Client: The target is dihydrodipicolinate reductase from Alphaproteobacteria, possibly just one domain of it: MAYGAATVSLLAACLFATGPFSASAAAADPMAPKDIQATFFDGRSFTATTPSGVSFRIVFEADGTVRREPTTAKAGAKGEGTWTLGPDGFCTTWKGAKANCFTVTKAGPNAWSVMKGPELKATWTK

My starting design is a 64-residue minibinder: MSEREELMEEMREYLVPMGSASEFMDFFGVSKEEFRRFLEEVLRSDAPEEMKEKARRFLRQLEQ

Predicted starting complex, target first:
């Protein structure tokens, strides 16, 4: 028996809808850690700006060092530290401080959001 | 000068421009307890009044 009934039910059973519905959370997926490293941790400087508008140049070296320098005319202090990749993003440890970890999400053609959970902590621009 | 003292000096440079206690703590990677101690030290110091006003504001934010 070729299951003509099966055929009928197949068409419906193509509950197939199940597959493609792939609840892809893609719209908000963080960058994989290796992609963060490949895109940003190459010794070239880029701009980081906090939500309140504090802006600085930042450089992540491939050797695991990181430094920042304020971009405003106001006397700011340079910072130095180290970075590592974490399971969901990257971590920085500024000299004298504790490790702090973030994820990175693309926000536009030349902009990325640096996040801690749902909170924006900086915008990176190139 | 110790790494801790260098960090404290750097933190003073950002106190006025930084927008919130949370932003500050995540920028530097310091705990609430460490940040409270820093803010209290600023208030005991000869820092400019603008900086002290900011320190009081951030202390209030930590209490929430």
């Amino acid at each position: 028996m070729a299951y003509g009934a099966a055929t009928v039910s197949l068409l419906a059973a193509c509950l197939f809808a199940t597959g493609p519905f792939s609840a892809s959370a893609a719209a908000a997926d963080p960058m994989a850690p290796k992609d963060i490293q490949a895109t940003f941790f190459d010794g070239r400087s880029f701009t980081a700006t906090t939500p309140s508008g504090v802006s600085f140049r930042i450089v992540f070296e491939a050797d695991g060092t990181v430094r920042r320098e304020p971009t405003t005319a106001k006397a700011g202090a340079k910072g130095e530290g180290t970075w590592t990749l974490g399971p969901d993003g990257f971590c920085t440890t500024w000299k004298g401080a504790k490790a702090n970890c973030f994820t990175v999400t693309k926000a536009g053609p030349n902009a990325w959001s640096v996040m801690k959970g749902p909170e924006l902590k900086a915008t990176w621009t190139k | 000068m110790s790494e801790r003292e260098e960090l404290m000096e750097e933190m003073r440079e950002y106190l006025v421009p930084m927008g919130s206690a949370s932003e500050f703590m995540d920028f530097f990677g310091v705990s609430k307890e460490e940040f409270r101690r820093f803010l209290e030290e600023v208030l005991r110091s000869d820092a400019p009044e603008e900086m002290k006003e900011k320190a009081r504001r951030f202390l209030r934010q930590l209490e929430q």

Where does it sit?

Consultant: Its first two helices and their connecting loop lie against target strands bearing T50, V54, F56, R68, W94, N100 and K121, and loops around S52, A77 and K95 to K98. The structures are computed, and so is every verdict on whether an edit helps, harms or preserves binding; nothing is measured.

Client: With the start as incumbent, how does E3Y/D26E fare?

Consultant: It comes out behind in the prediction. In helix 1, Y3 rests on target K95 as E3 does. In helix 2, the longer E26 keeps the salt bridge to target K121 and adds bonds to K116 and N100, but binder S22 loses its hydrogen bond to K121. Neither edit can be blamed separately.

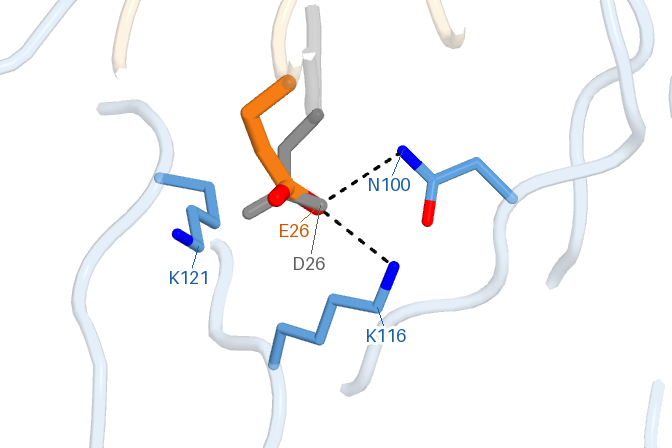
D26E beside target N100, K116 and K121, with the old side chain gray, the new one orange and target residues blue. Throughout, dashed lines are the polar contacts of just the one model drawn; the text counts only contacts that most of the models share.

Client: What about E10V?

Consultant: It is predicted to bind worse. E10, in helix 1, forms a salt bridge with target R68 and leans on A77. The candidate has no reliable placement, so the cause is uncertain; a short, branched valine may suit this helical position poorly.

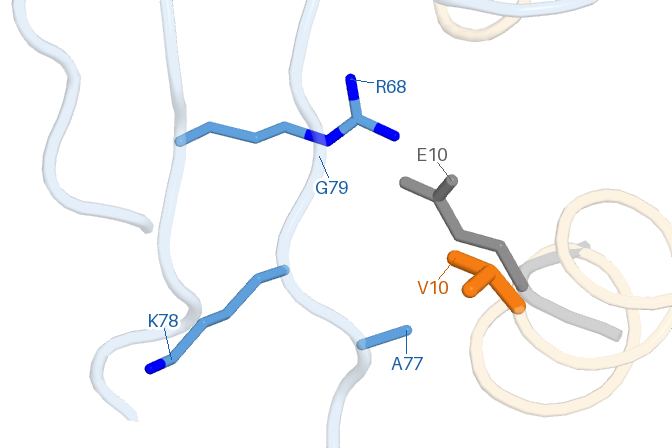
E10V laid onto the earlier design's pose, near target R68, A77 and K78.

Client: And L7M/G29Q?

Consultant: Expect a far weaker binder, with no dependable pose. In the incumbent, L7 lies against target G96 and A97, while G29, just past helix 2, hydrogen-bonds backbone to backbone with target K98. Glycine may permit a turn that glutamine resists, though methionine could also be responsible.

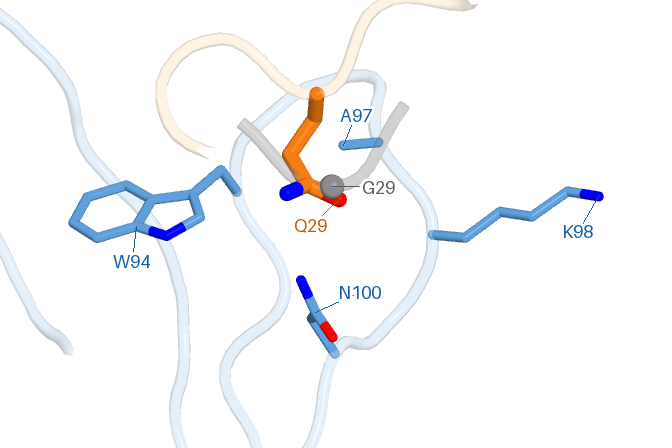
G29Q near target W94, A97, K98 and N100.

Client: What does E10L/E23Y do?

Consultant: It falls far behind in the prediction, and its position on the target is unclear. Besides replacing E10, it removes helix 2's E23, which nestles against target T50, P51 and S52 and hydrogen-bonds to T50 and S52. A bulky tyrosine probably cannot reproduce that fit, but its share of the loss is unknown.

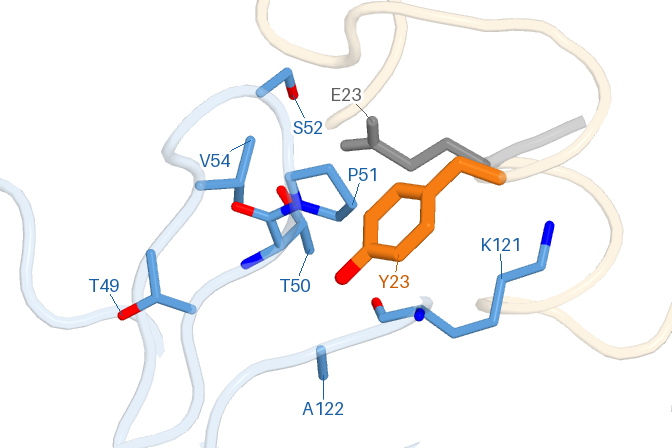
E23Y laid onto the earlier design's pose, near target T50, P51 and S52.

Client: How about Y14E?

Consultant: This candidate is expected to be a weaker binder. Y14, in helix 1, covers target V54 and P70. Glutamate keeps the hydrogen bond to target A77's backbone but lies against G76 and A77 instead. Uncovering a nonpolar patch plausibly costs more than binder D26 gains from a new salt bridge to target K116.

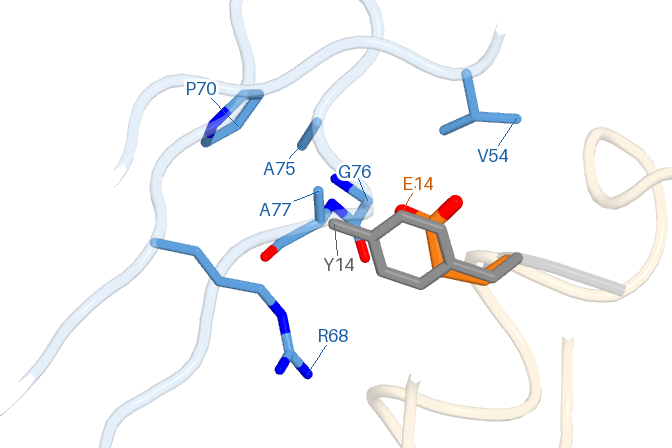
Y14E near target V54, P70, G76 and A77.

Client: Then F28Y?

Consultant: The prediction puts it behind. F28, ending helix 2, rests on target R68. Tyrosine adds only a hydroxyl, which may be awkward to accommodate, but there is no trustworthy pose to confirm that.

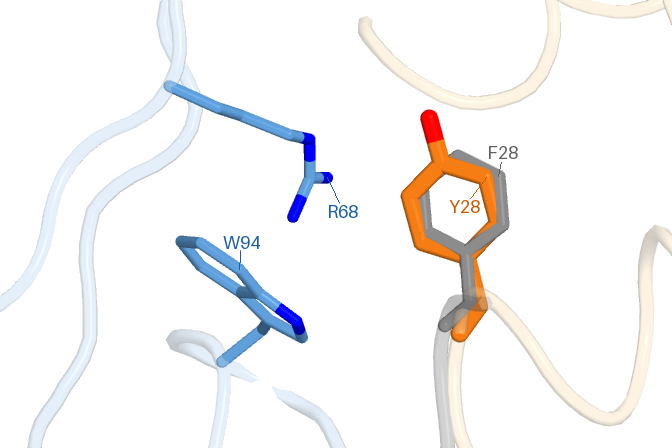
F28Y beside target R68 and W94.

Client: What happens with E6Y?

Consultant: It comes out ahead in the prediction and becomes the incumbent. Neither residue at this helix 1 position holds a steady target contact. Elsewhere, binder D26 gains a hydrogen bond to target N100 and a salt bridge to K116, and binder F27's backbone bonds to target R68. The benefit may therefore be indirect.

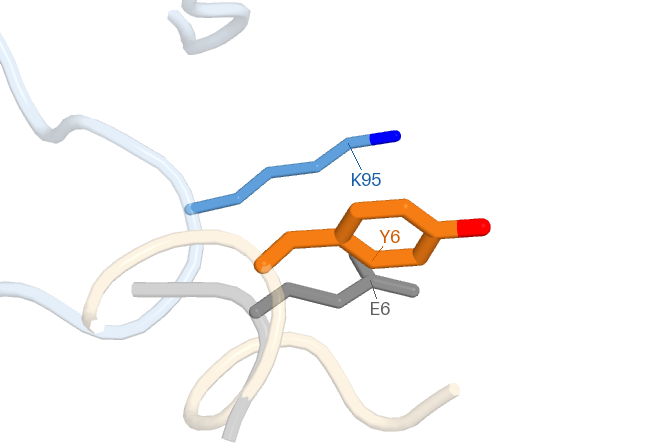
E6Y near target K95.

Client: On that background, L7F/Y14F?

Consultant: It is predicted to bind far worse, without settling into a convincing pose. The incumbent's L7 sits on target G96 and A97, and its Y14 on V54. A ring at position 7 may crowd that loop, but the effect of losing Y14's hydroxyl cannot be separated out.

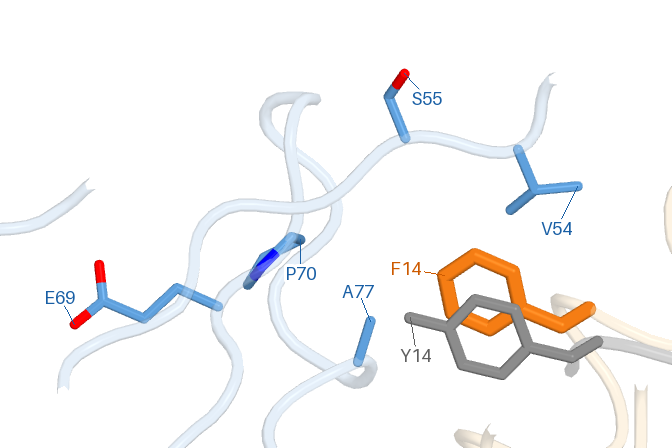
Y14F near target V54, P70 and A77.

Client: And G19N?

Consultant: This one is expected to be a stronger binder, so it takes over as incumbent. In the connecting loop, N19 keeps glycine's backbone hydrogen bond to target S52 and adds a side chain against that serine. Binder P17 also settles on target V54, although D26's bridge to target K116 goes. A snugger loop is the likely gain.

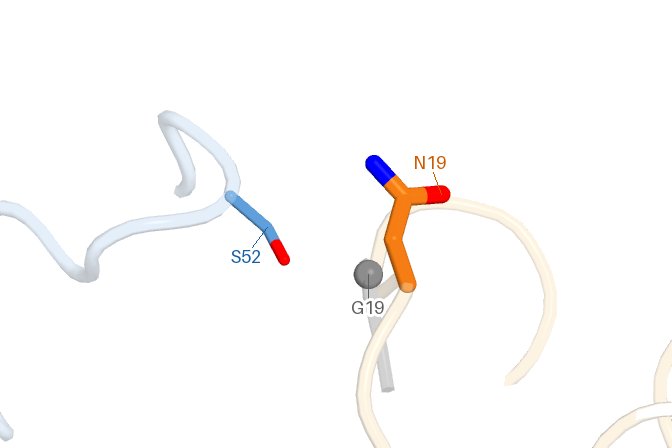
G19N beside target S52.

Client: What about Y14A/M18F?

Consultant: The pair is predicted to bind better, and both edits carry forward. A14 still touches target A77 but gives up the hydrogen bond there and the contact with V54. In the loop, where M18 only grazes the target, F18 presses on V54, while binder P17 leaves it. The new ring may take over the tyrosine's covering role, though neither edit is assessed alone.

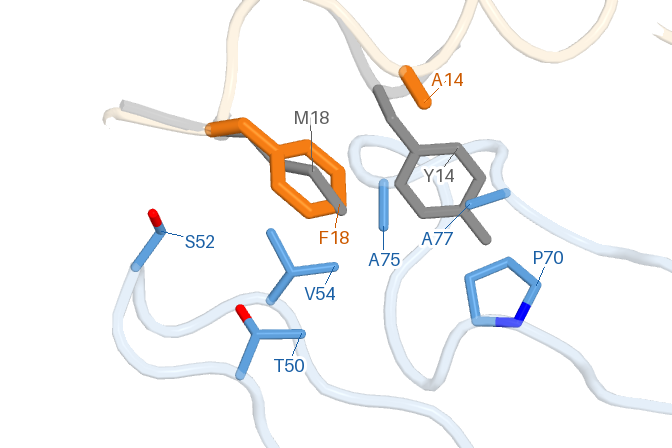
Y14A/M18F near target T50, V54, P70 and A77.

Client: How does S20T compare?

Consultant: It comes out about level in the prediction, so the incumbent stays. Serine and threonine alike only skim target S52 from the loop. Binder F18 picks up contact with target T50, to no evident benefit.

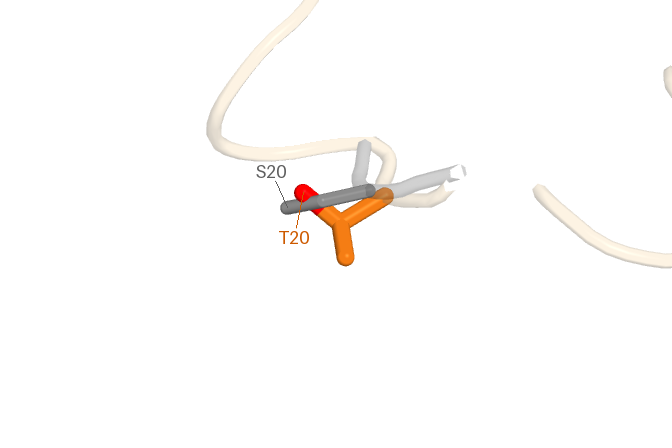
S20T, with no target residue close enough to be drawn.

Client: And P17L/D26Q?

Consultant: A far weaker binder is expected. L17 reaches target A73, but binder N19 loses its hold on target S52, and binder L7 slips off A97. Neutral Q26 still touches target K121, yet lacks the salt bridge and the hydrogen bonds to N100. Losing proline's rigidity, aspartate's charge or both could account for it.

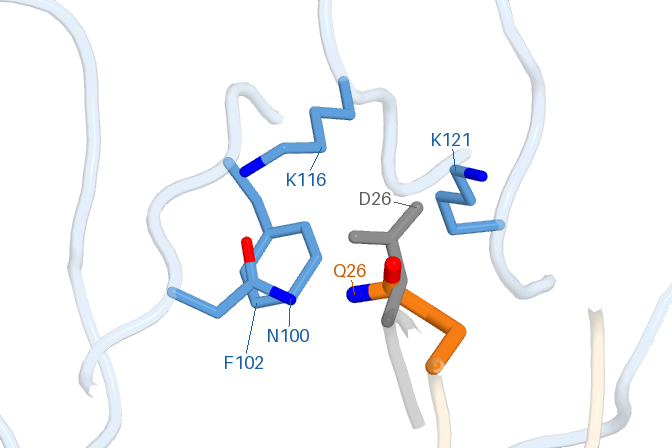
D26Q near target N100, F102, K116 and K121.

Client: What about E23Q/D26T?

Consultant: The prediction places it far behind, with no secure pose. Both acids are replaced: E23, which bonds to target T50 and S52, and D26, which bonds to N100 and K121. Target K116 and K121 plausibly favor negative charge nearby, though the edits' separate costs are unknown.

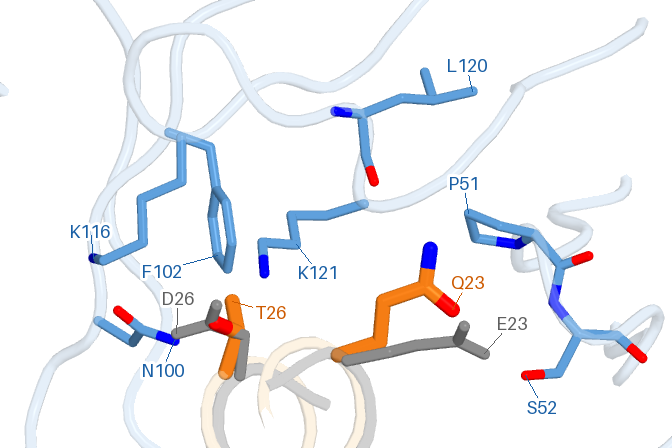
E23Q/D26T laid onto the earlier design's pose, near target S52, N100, K116 and K121.

Client: Then R4M/L7I?

Consultant: It is predicted to bind much worse. In helix 1, R4 has no steady target contact and M4 merely brushes target G96. I7 keeps G96 but loses leucine's contact with A97. Isoleucine's branching near the backbone may fit poorly, but so small a contact change doesn't fully explain the drop.

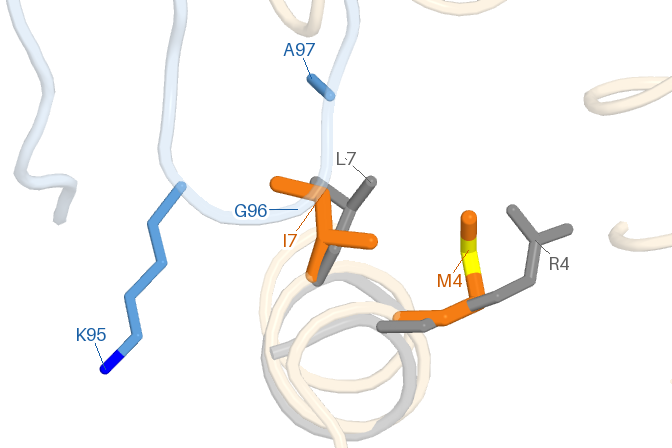
R4M/L7I near target K95, G96 and A97.

Client: How does S22E do?

Consultant: It comes out behind in the prediction. S22, in helix 2, hydrogen-bonds to target E119 and K121, whereas glutamate hardly reaches K121. A small hydroxyl can serve both charges, while an acid may be repelled by E119. Binder D26 regains its bridge to target K116, evidently without compensating.

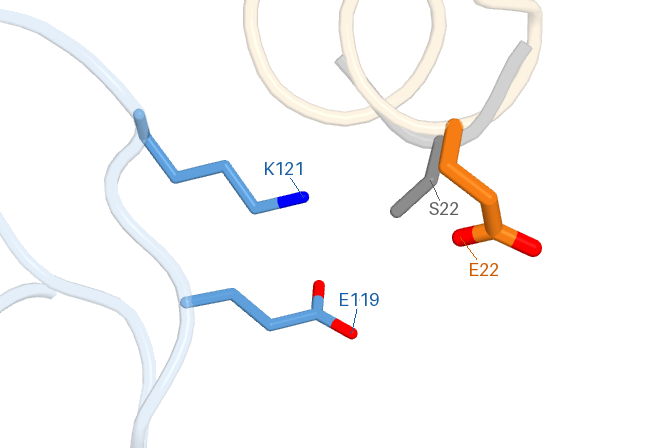
S22E beside target E119 and K121.

Client: And E10K/K52A?

Consultant: This candidate is predicted to bind better and becomes the incumbent. By now E10 has no bridge to target R68 and only grazes A77 and K78; lysine lies against A77, perhaps helped by its long nonpolar stem. Binder position 52, in helix 4, has no steady target contact before or after, but could still contribute.

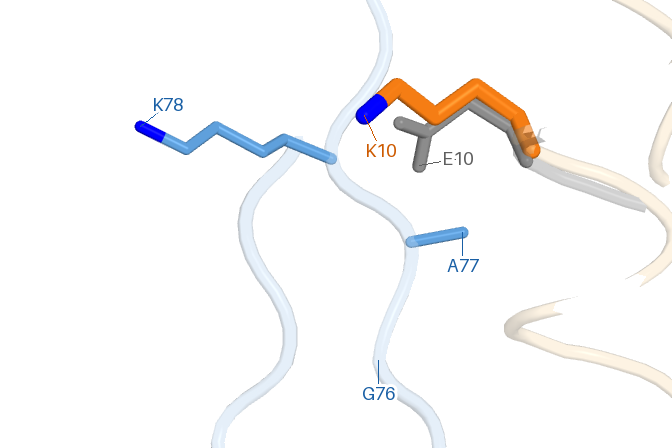
E10K near target G76, A77 and K78.

Client: What about E13Q?

Consultant: Predicted binding is essentially unchanged, and the incumbent stays. In helix 1, glutamine rests on target A77, which glutamate only brushes, and binder P17 gains contact with target A75. Neither those contacts nor the charge seems to matter much.

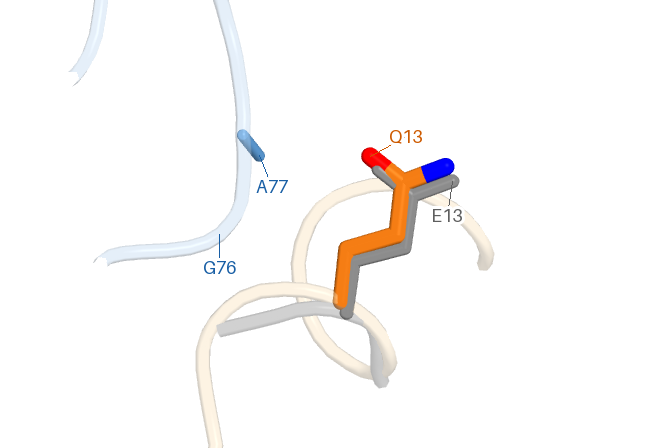
E13Q near target G76 and A77.

Client: Which design is best overall?

Consultant: The one carrying E6Y/E10K/Y14A/M18F/G19N/K52A. It comes out far ahead of the start in the prediction, with a confidently modelled interface: MSEREYLMEKMREALVPFNSASEFMDFFGVSKEEFRRFLEEVLRSDAPEEMAEKARRFLRQLEQ

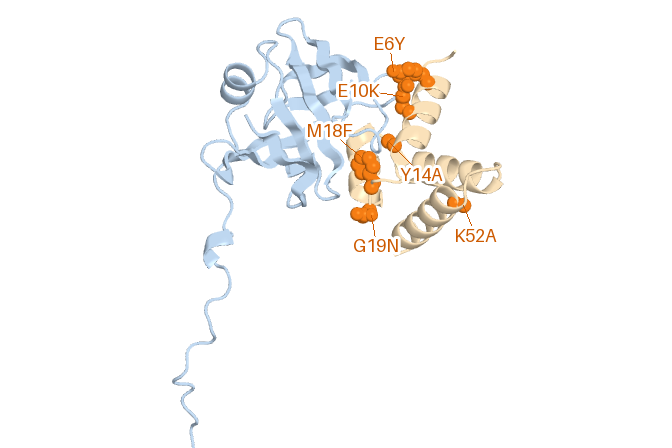
The whole final complex, with the target pale blue, the binder pale orange and side chains that differ from the start as orange spheres.

Client: So what does this target want from a binder?

Consultant: The predictions favor a helix 2 with small, polar S22 between target E119 and K121, acidic E23 at T50 and S52, and short, acidic D26 at N100 and K121. Aromatic F27 lies over target T50, F56 and R68, though it is never varied. Binder F28 is preferred to tyrosine, and G29 supplies a backbone bond to target K98.

In the connecting loop, they favor N19 against target S52 and a ring over V54, here F18 paired with a small A14. Along helix 1, Y6 ends up on target K95, L7 on G96 and A97, and K10 on A77.

They argue against valine at binder position 10, and glutamate at 22 or in place of Y14. Replacing L7, P17, E23, D26 or G29 also looks risky, although that evidence comes entirely from paired edits. Extra contacts alone, as with S20T and E13Q, need not improve predicted binding.